Scientist: The target is a NIPSNAP domain-containing protein from Sulfobacillus thermosulfidooxidans, possibly a single domain of it: MAYIWVRSAVMRPERVLDAMTWAKQVTAYVNTLSEHQMSALYPFTGNQRQILWTCRHESLESLEQWIVRVRDDAGYIRMVETAQPGTFIMEMDDNILRILD

The starting binder is a nanobody, numbered sequentially along its chain: QVQLQESGGGLVQTGGSLRLSCKASGRTSGVVRMAWSRQAPGKQREFVASIEIETLKAYYSGSVKGRFTVSRDNAKETVYLQMNDLKPEDSAVYYCAAFAFVPLGGLDVLLTYWGRGTQVTVSS

Co-folded model of the target and the binder:
Amino acid sequence: MAYIWVRSAVMRPERVLDAMTWAKQVTAYVNTLSEHQMSALYPFTGNQRQILWTCRHESLESLEQWIVRVRDDAGYIRMVETAQPGTFIMEMDDNILRILD
Amino acid sequence: QVQLQESGGGLVQTGGSLRLSCKASGRTSGVVRMAWSRQAPGKQREFVASIEIETLKAYYSGSVKGRFTVSRDNAKETVYLQMNDLKPEDSAVYYCAAFAFVPLGGLDVLLTYWGRGTQVTVSS
Repeated sequence: MAYIWVRSAVMRPERVLDAMTWAKQVTAYVNTLSEHQMSALYPFTGNQRQILWTCRHESLESLEQWIVRVRDDAGYIRMVETAQPGTFIMEMDDNILRILD
Repeated sequence: QVQLQESGGGLVQTGGSLRLSCKASGRTSGVVRMAWSRQAPGKQREFVASIEIETLKAYYSGSVKGRFTVSRDNAKETVYLQMNDLKPEDSAVYYCAAFAFVPLGGLDVLLTYWGRGTQVTVSS
């Protein structure tokens, strides 16, 4: 049974390029922390004030372990703290979805 | 301003070994992590291995775990990738990356630097 972690982030409209740059950098960094790989996605159509990240896991245990690994990484914490979310990322929401198969 | 130079690529037979090197130069004091990625023709660049600079803790993709080892020589600012039991599917251009925090305009910003890559070809 497979699951997908989804994070959505709302970008400040006047800072979209900065937010996208940061999103690519954090994605590249996080993808060096384990075998699990997340993707950063930007809407080709629709609400262009959003960035999404997705990461697929084969179990909730794998997903939980990955979340803890990333959350506790000092470099990740530093990236999040120094990004000043109020400057180009306004809010974030996380969801864990079960893949219907 | 970090410059990365990969070396050690080449042609090797299935089951063989190669050791890649990545020398970092320039303003390296902010580098916190170095990584190896690879890209085969027509495929996306994929993560291979990484090392935390301060702790030397290493992480691997599932496809290379147990066969590849990443290490660092702190005195030479060089990261190595020892590749054993090579398979044709390991053929790719291997890129070194460095992740560095630098002060920009009063902010502590992460920058990512890439090397030019070194070709690894594993023949059947």

Colleague: All the structures and outcomes here are computed, and none is measured.

Scientist: Take R to W at position 33 in the binder's CDR1, with S to T at position 50 in CDR2. R33 lies against the target's Y29 and T32 and forms a salt bridge with its D73, while S50 hydrogen bonds to the backbone of T32. Does this variant bind more strongly than the starting design?

Colleague: No, predicted binding weakens sharply, and no reliable pose emerges. Tryptophan cannot form the salt bridge, and threonine's extra methyl may crowd T32, but either mutation could be responsible.

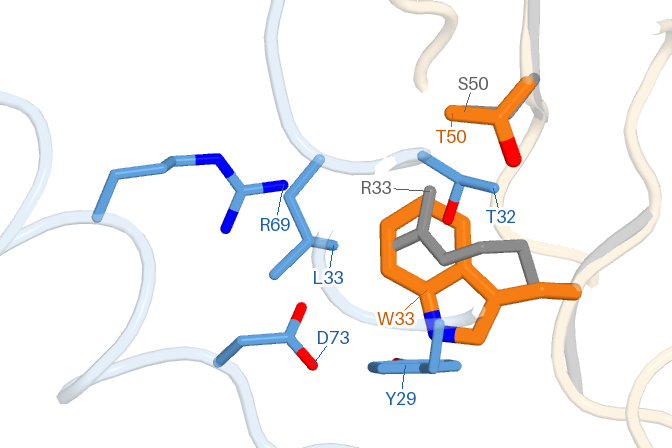
R to W at 33 and S to T at 50, overlaid on the earlier pose, with old side chains gray, new ones orange and target Y29, T32, L33, R69 and D73 blue. Dashes in these pictures mark polar contacts in a single prediction; a bond that most other predictions lack is treated as absent in the text.

Scientist: In the binder's CDR3, consider L to T at position 107 and T to E at position 112. L107 has no lasting contact with the target, and T112 only grazes its Q25. What happens to binding?

Colleague: Improvement, as predicted, so both mutations carry forward into the best design so far. T107 also stays off the target, and E112 just brushes its A28. The contacts don't explain the gain.

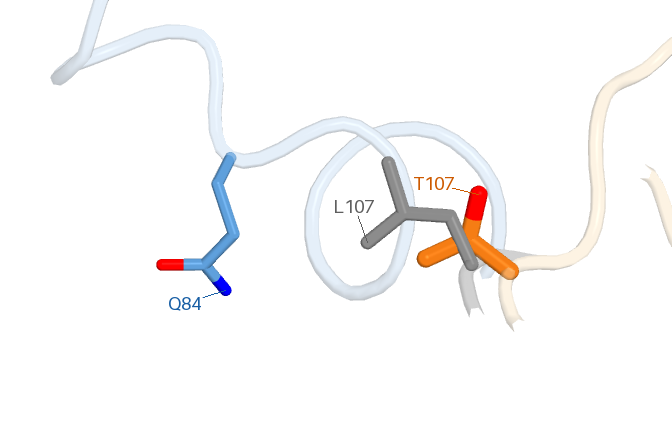
L to T at 107, with target Q84.

Scientist: Suppose we keep E112 and go back from T to L at position 107, where threonine makes no stable contact. Would that bind better or worse than the best design so far?

Colleague: Worse, by prediction, so T107 stays. Leucine makes no stable contact either, but this reversal shows that threonine contributes in its own right. Perhaps a small polar residue suits this part of the loop better than a greasy one.

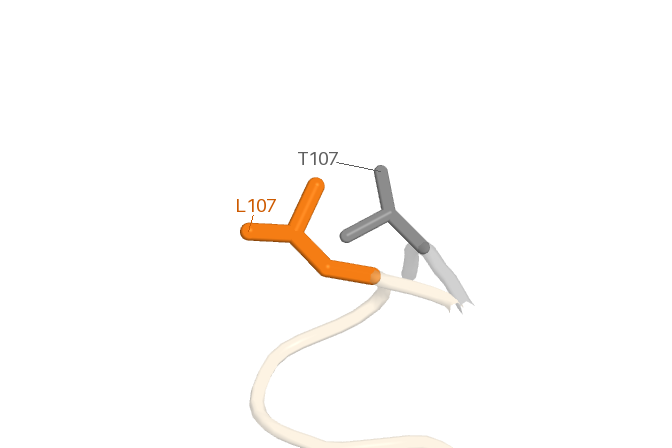
T to L at 107, with no target residue near enough to draw.

Scientist: Now R to G at position 33, with D to E at position 108 in CDR3. R33 touches the target's Y29, T32 and L33 and pairs with its D73. D108 forms a salt bridge with target R78 and a backbone hydrogen bond with T82. Weaker or stronger?

Colleague: Weaker in the prediction. E108 keeps the bridge and both packs against and hydrogen bonds to T82, but G33 loses hold of the target. The binder's A35 and S50 also leave T32, while its F47 and S61 pick up target L33 and E35. Removing arginine's side chain probably lets the interface shift, though this pair alone can't settle the blame.

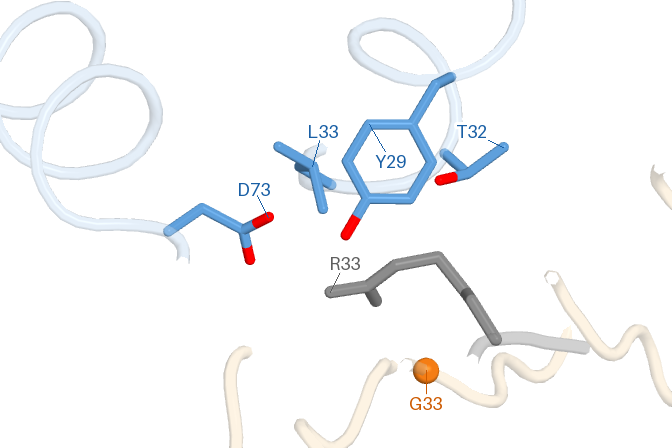
R to G at 33, with target Y29, T32, L33 and D73.

Scientist: What about F to W at position 99 in CDR3, with E to N at position 112? F99 rests on the target's A28, Y29 and T32, and E112 skims A28. Is that likely to hurt?

Colleague: Yes, it is expected to hurt. W99 keeps Y29 and T32 but loses A28, and N112 has no stable contact. Despite some new contacts elsewhere, the binder's R33 leaves target Y29, F101 leaves M79, and G62 loses its backbone hydrogen bond to E35. The larger ring may unsettle the fit, or the lost charge at 112 may matter.

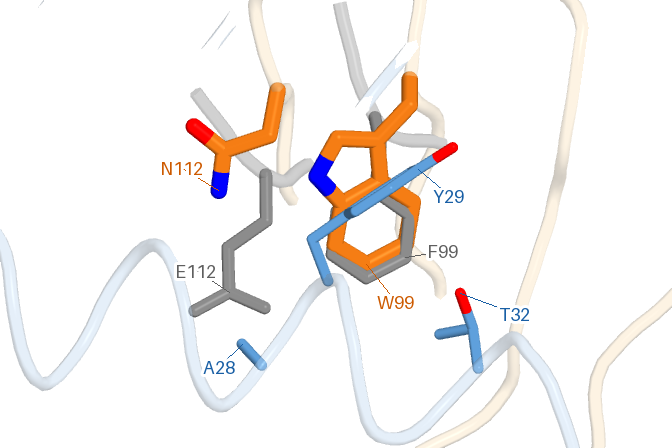
F to W at 99 and E to N at 112, with target A28, Y29 and T32.

Scientist: Within CDR1, pair R to W at position 33 with A to Y at position 35. R33 bridges to the target's D73, and A35 sits against its T32. Does binding get stronger?

Colleague: No, computed binding is far weaker, with no dependable pose. Tyrosine may be too large for the space alanine fills beside T32, and the salt bridge is again impossible, so there are two plausible causes.

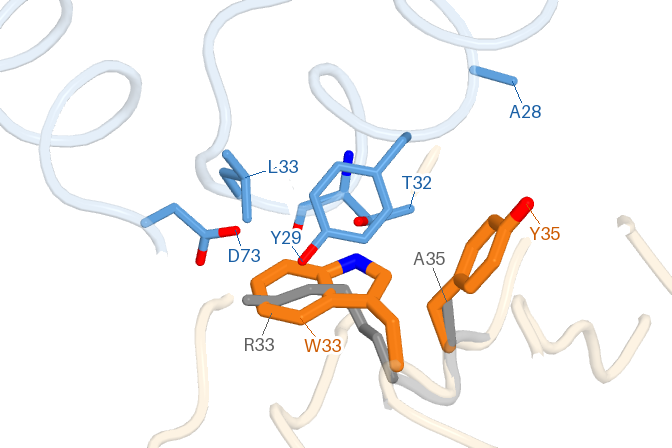
R to W at 33 and A to Y at 35, overlaid on the earlier pose, with target A28, Y29, T32, L33 and D73.

Scientist: Try R to S at position 33, the partner of target D73, with L to E at position 110 in CDR3. L110 nestles against the target's Y29 and M79, and its backbone hydrogen bonds to Q25. How would you sum up the effect?

Colleague: A steep predicted decline, and the binder has no convincing placement. Serine lacks arginine's reach and charge, while glutamate would put a charge against a hydrophobic patch. Either could be costly.

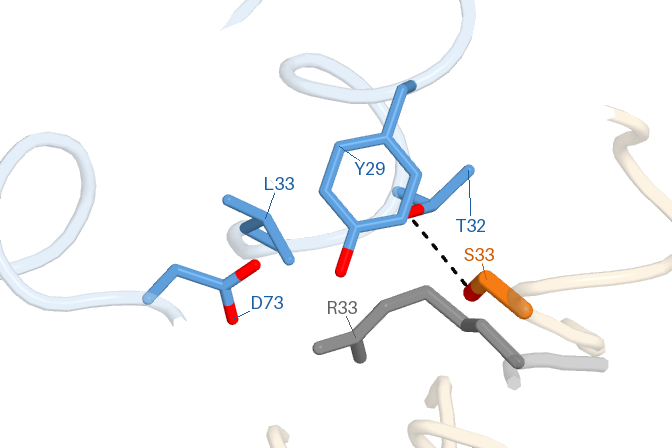
R to S at 33, with target Y29, T32, L33 and D73.

Scientist: Next is S to K at position 50, with L to V at position 111 in CDR3. S50 packs against the target's T32 and bonds to its backbone, whereas L111 hardly reaches its Q25. Better or worse?

Colleague: Much worse than the best design so far, by prediction, with no trustworthy pose. I suspect the long, charged lysine cannot fit where serine does, although the valine could also disturb CDR3.

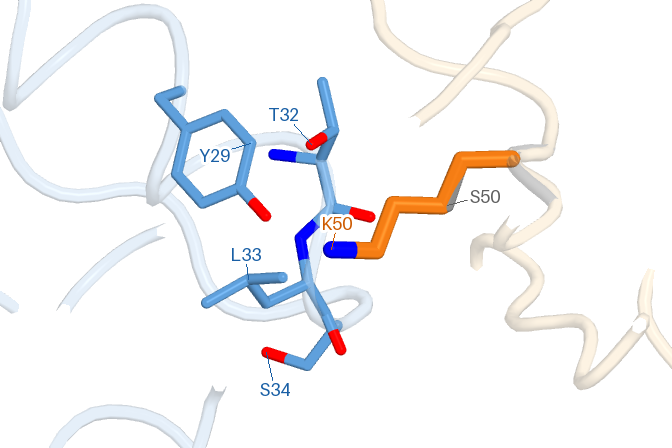
S to K at 50, overlaid on the earlier pose, with target Y29, T32, L33 and S34.

Scientist: And R to L at position 33 by itself? Arginine packs against the target's Y29, T32 and L33, hydrogen bonds to T32 and pairs with D73. Weaker or stronger?

Colleague: Far weaker as modelled, and no pose is reliable. This time the loss belongs to position 33 alone. Leucine offers hydrophobic packing but no charge or hydrogen bonding, which suggests that arginine's polar tip matters.

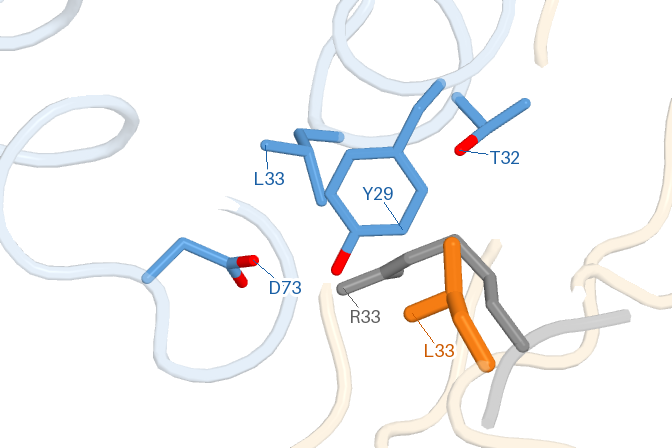
R to L at 33, with target Y29, T32, L33 and D73.

Scientist: Consider L to V at position 110 and E to Y at position 112. L110 lies on the target's Y29 and M79, and E112 is at the edge of its A28. Would this harm the interaction?

Colleague: Yes, severe harm is predicted, and the complex has no clear arrangement. Valine is hydrophobic but may be too short to cover that patch. Trading the acid at 112 for a ring could also contribute.

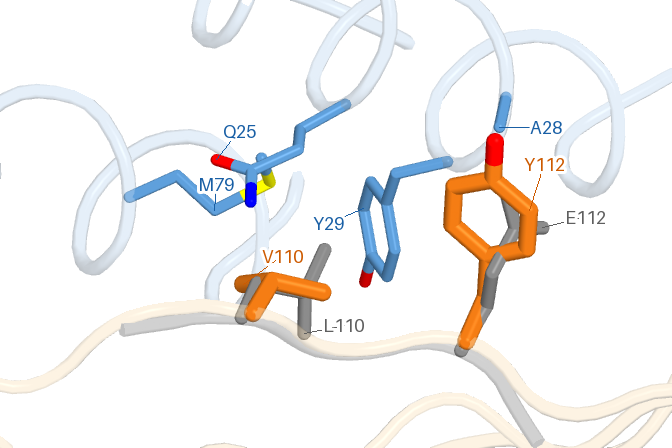
L to V at 110 and E to Y at 112, with target Q25, A28, Y29 and M79.

Scientist: Then take S to N at position 50 and F to L at position 99. Both original residues touch the target's T32, and F99 also covers its A28 and Y29. Does that strengthen binding?

Colleague: No, expected binding falls a long way, without a credible pose. Asparagine needs more room than serine, and leucine lacks the flat ring that lies along the target's helix. Their effects can't be separated here.

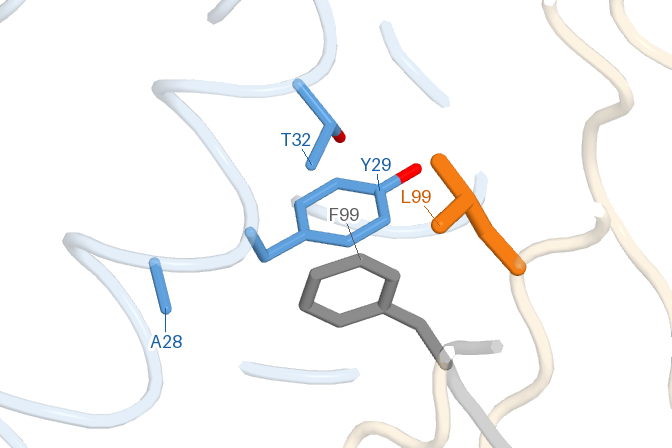
F to L at 99, with target A28, Y29 and T32.

Scientist: Another single mutation is F to W at position 101 in CDR3, where phenylalanine leans on the target's R78 and M79. What is the consequence, briefly?

Colleague: A large predicted decline, with no well-defined pose. Since both residues are aromatic, size and shape are the likely issue: tryptophan's double ring may not fit against this helix.

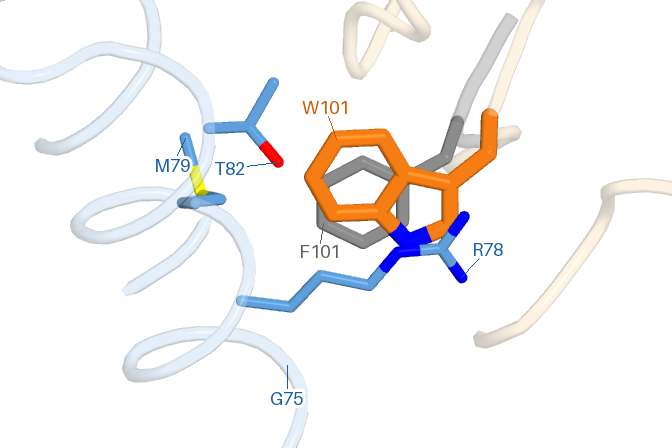
F to W at 101, with target G75, R78, M79 and T82.

Scientist: What about D to E at position 108 alone? Aspartate has the salt bridge to target R78 and the backbone hydrogen bond to T82. Would it bind better or worse?

Colleague: Better in the prediction, making this the best design so far. E108 keeps the bridge and packs against T82, although the backbone hydrogen bonds from binder 108 to T82 and from L110 to Q25 go. The extra methylene may let the acid meet R78 more comfortably. It also points to glycine as the trouble when this mutation came with G33.

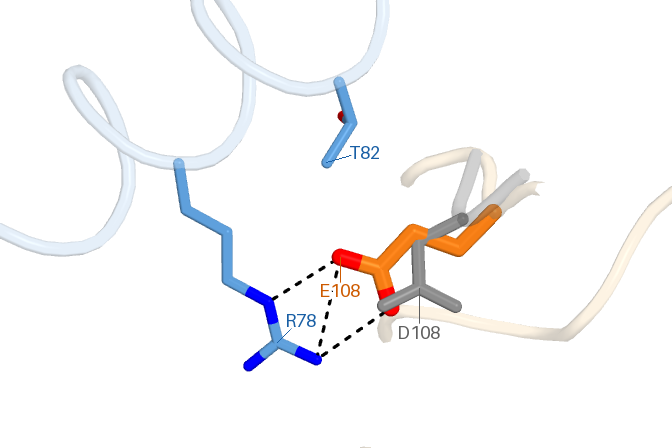
D to E at 108, with target R78 and T82.

Scientist: From there, take E to D at position 52 in CDR2 and L to E at position 104 in CDR3. E52 sits near the target's D73, another negative charge, and L104 has no persistent contact. Weaker or stronger?

Colleague: Stronger, as computed, and both join the best design so far. D52 is still close to D73, and E104 stays off the target. A shorter acid might ease repulsion, or a polar residue might suit the loop, but the contacts don't show which helps.

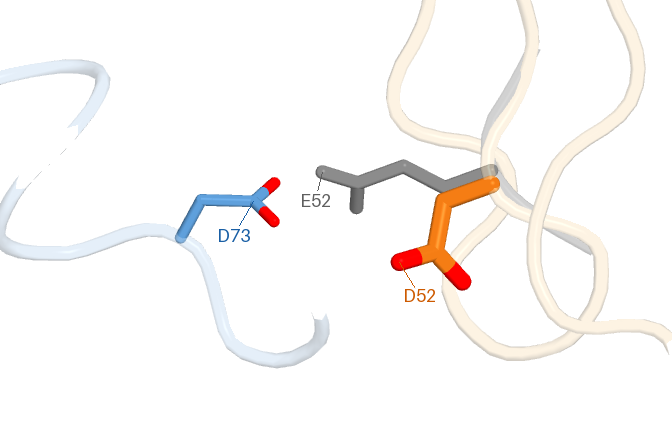
E to D at 52, with target D73.

Scientist: Now R to Y at position 33, with Y to S at position 59 in CDR2. Here R33 touches the target's Y29 and L33 and pairs with D73, while Y59 lies against its L33 and R69. Is that likely to hurt?

Colleague: Yes, the predicted loss is large, and no pose can be trusted. Tyrosine cannot supply the positive charge, and serine has little of the ring's packing surface. Both may play a part.

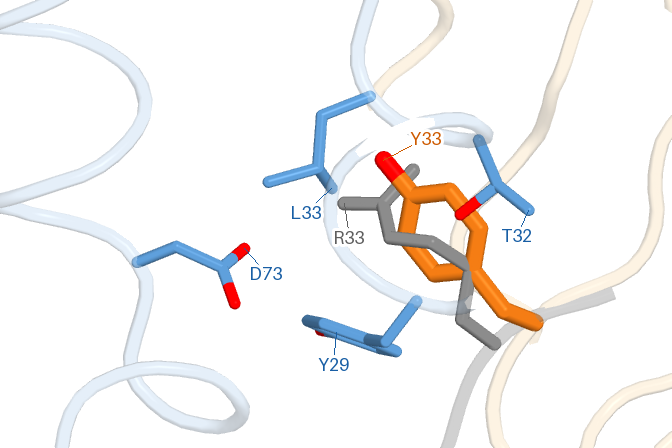
R to Y at 33, with target Y29, T32, L33 and D73.

Scientist: Does E to F at position 112, on its own, give stronger binding? The glutamate only brushes the target's A28.

Colleague: No, modelled binding weakens. F112 does settle against A28, and the binder's D52 is no longer close to target D73, so the contacts look favorable and don't explain the loss. Glutamate may simply suit this edge of the interface.

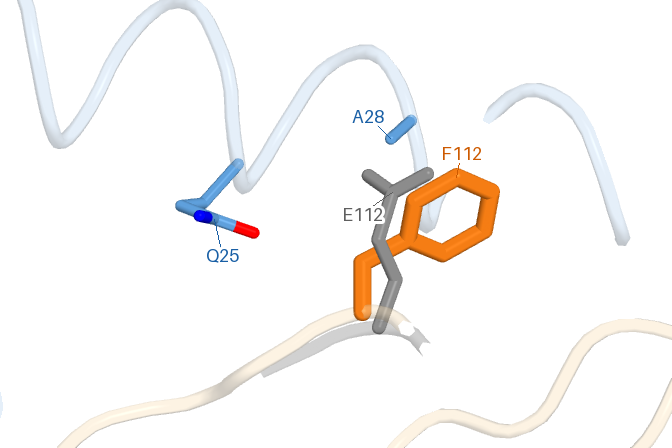
E to F at 112, with target Q25 and A28.

Scientist: Take V to I at position 31 in CDR1 and D to S at position 52. V31 has no regular target contact, and D52 is near the like charge of target D73. What is the effect?

Colleague: None to speak of in the prediction, so neither mutation is kept. Neither I31 nor S52 holds a contact. Removing the like charge brings no evident gain, so that repulsion may be minor, unless the two mutations offset each other.

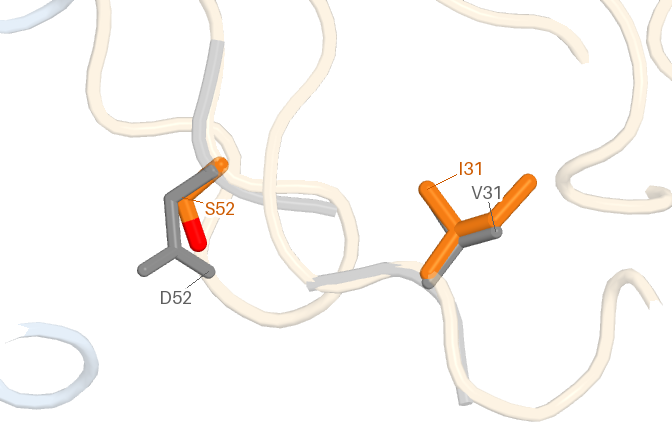
D to S at 52 and V to I at 31, with no target residue near enough to draw.

Scientist: Which design comes out best overall?

Colleague: The one with E to D at position 52, L to E at 104, L to T at 107, D to E at 108 and T to E at 112. It is predicted to bind far better than the starting design, with a confidently modelled interface.

Its sequence is: QVQLQESGGGLVQTGGSLRLSCKASGRTSGVVRMAWSRQAPGKQREFVASIDIETLKAYYSGSVKGRFTVSRDNAKETVYLQMNDLKPEDSAVYYCAAFAFVPEGGTEVLLEYWGRGTQVTVSS

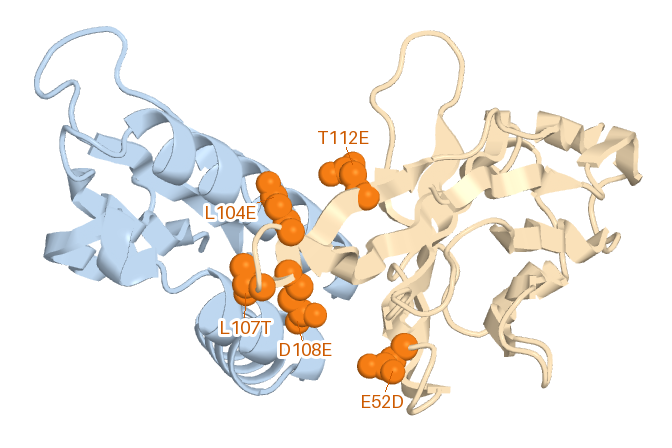
The final complex, target pale blue and binder pale orange, with side chains that differ from the start as orange spheres.

Scientist: So what does this target want from a binder?

Colleague: The predictions favor a long, positive arginine at binder position 33, facing target D73, and an acid at 108, preferably glutamate, facing R78. They favor phenylalanine at 101 against target R78 and M79. They also support keeping F99 and L110 around target Y29, the small A35 and S50 beside T32, and Y59 against L33 and R69, though those positions change only in paired mutations. The binder's framework adds F47 against target T32, S34 and E35, and a backbone hydrogen bond from G62 to E35.

Where CDR3 has little or no contact, the predictions prefer polar residues: threonine at 107, glutamate at 112 and possibly glutamate at 104. They argue against replacing R33, enlarging the residues at 35, 50, 99 or 101, shortening or charging L110, and putting an aromatic ring at 112 just to add contact.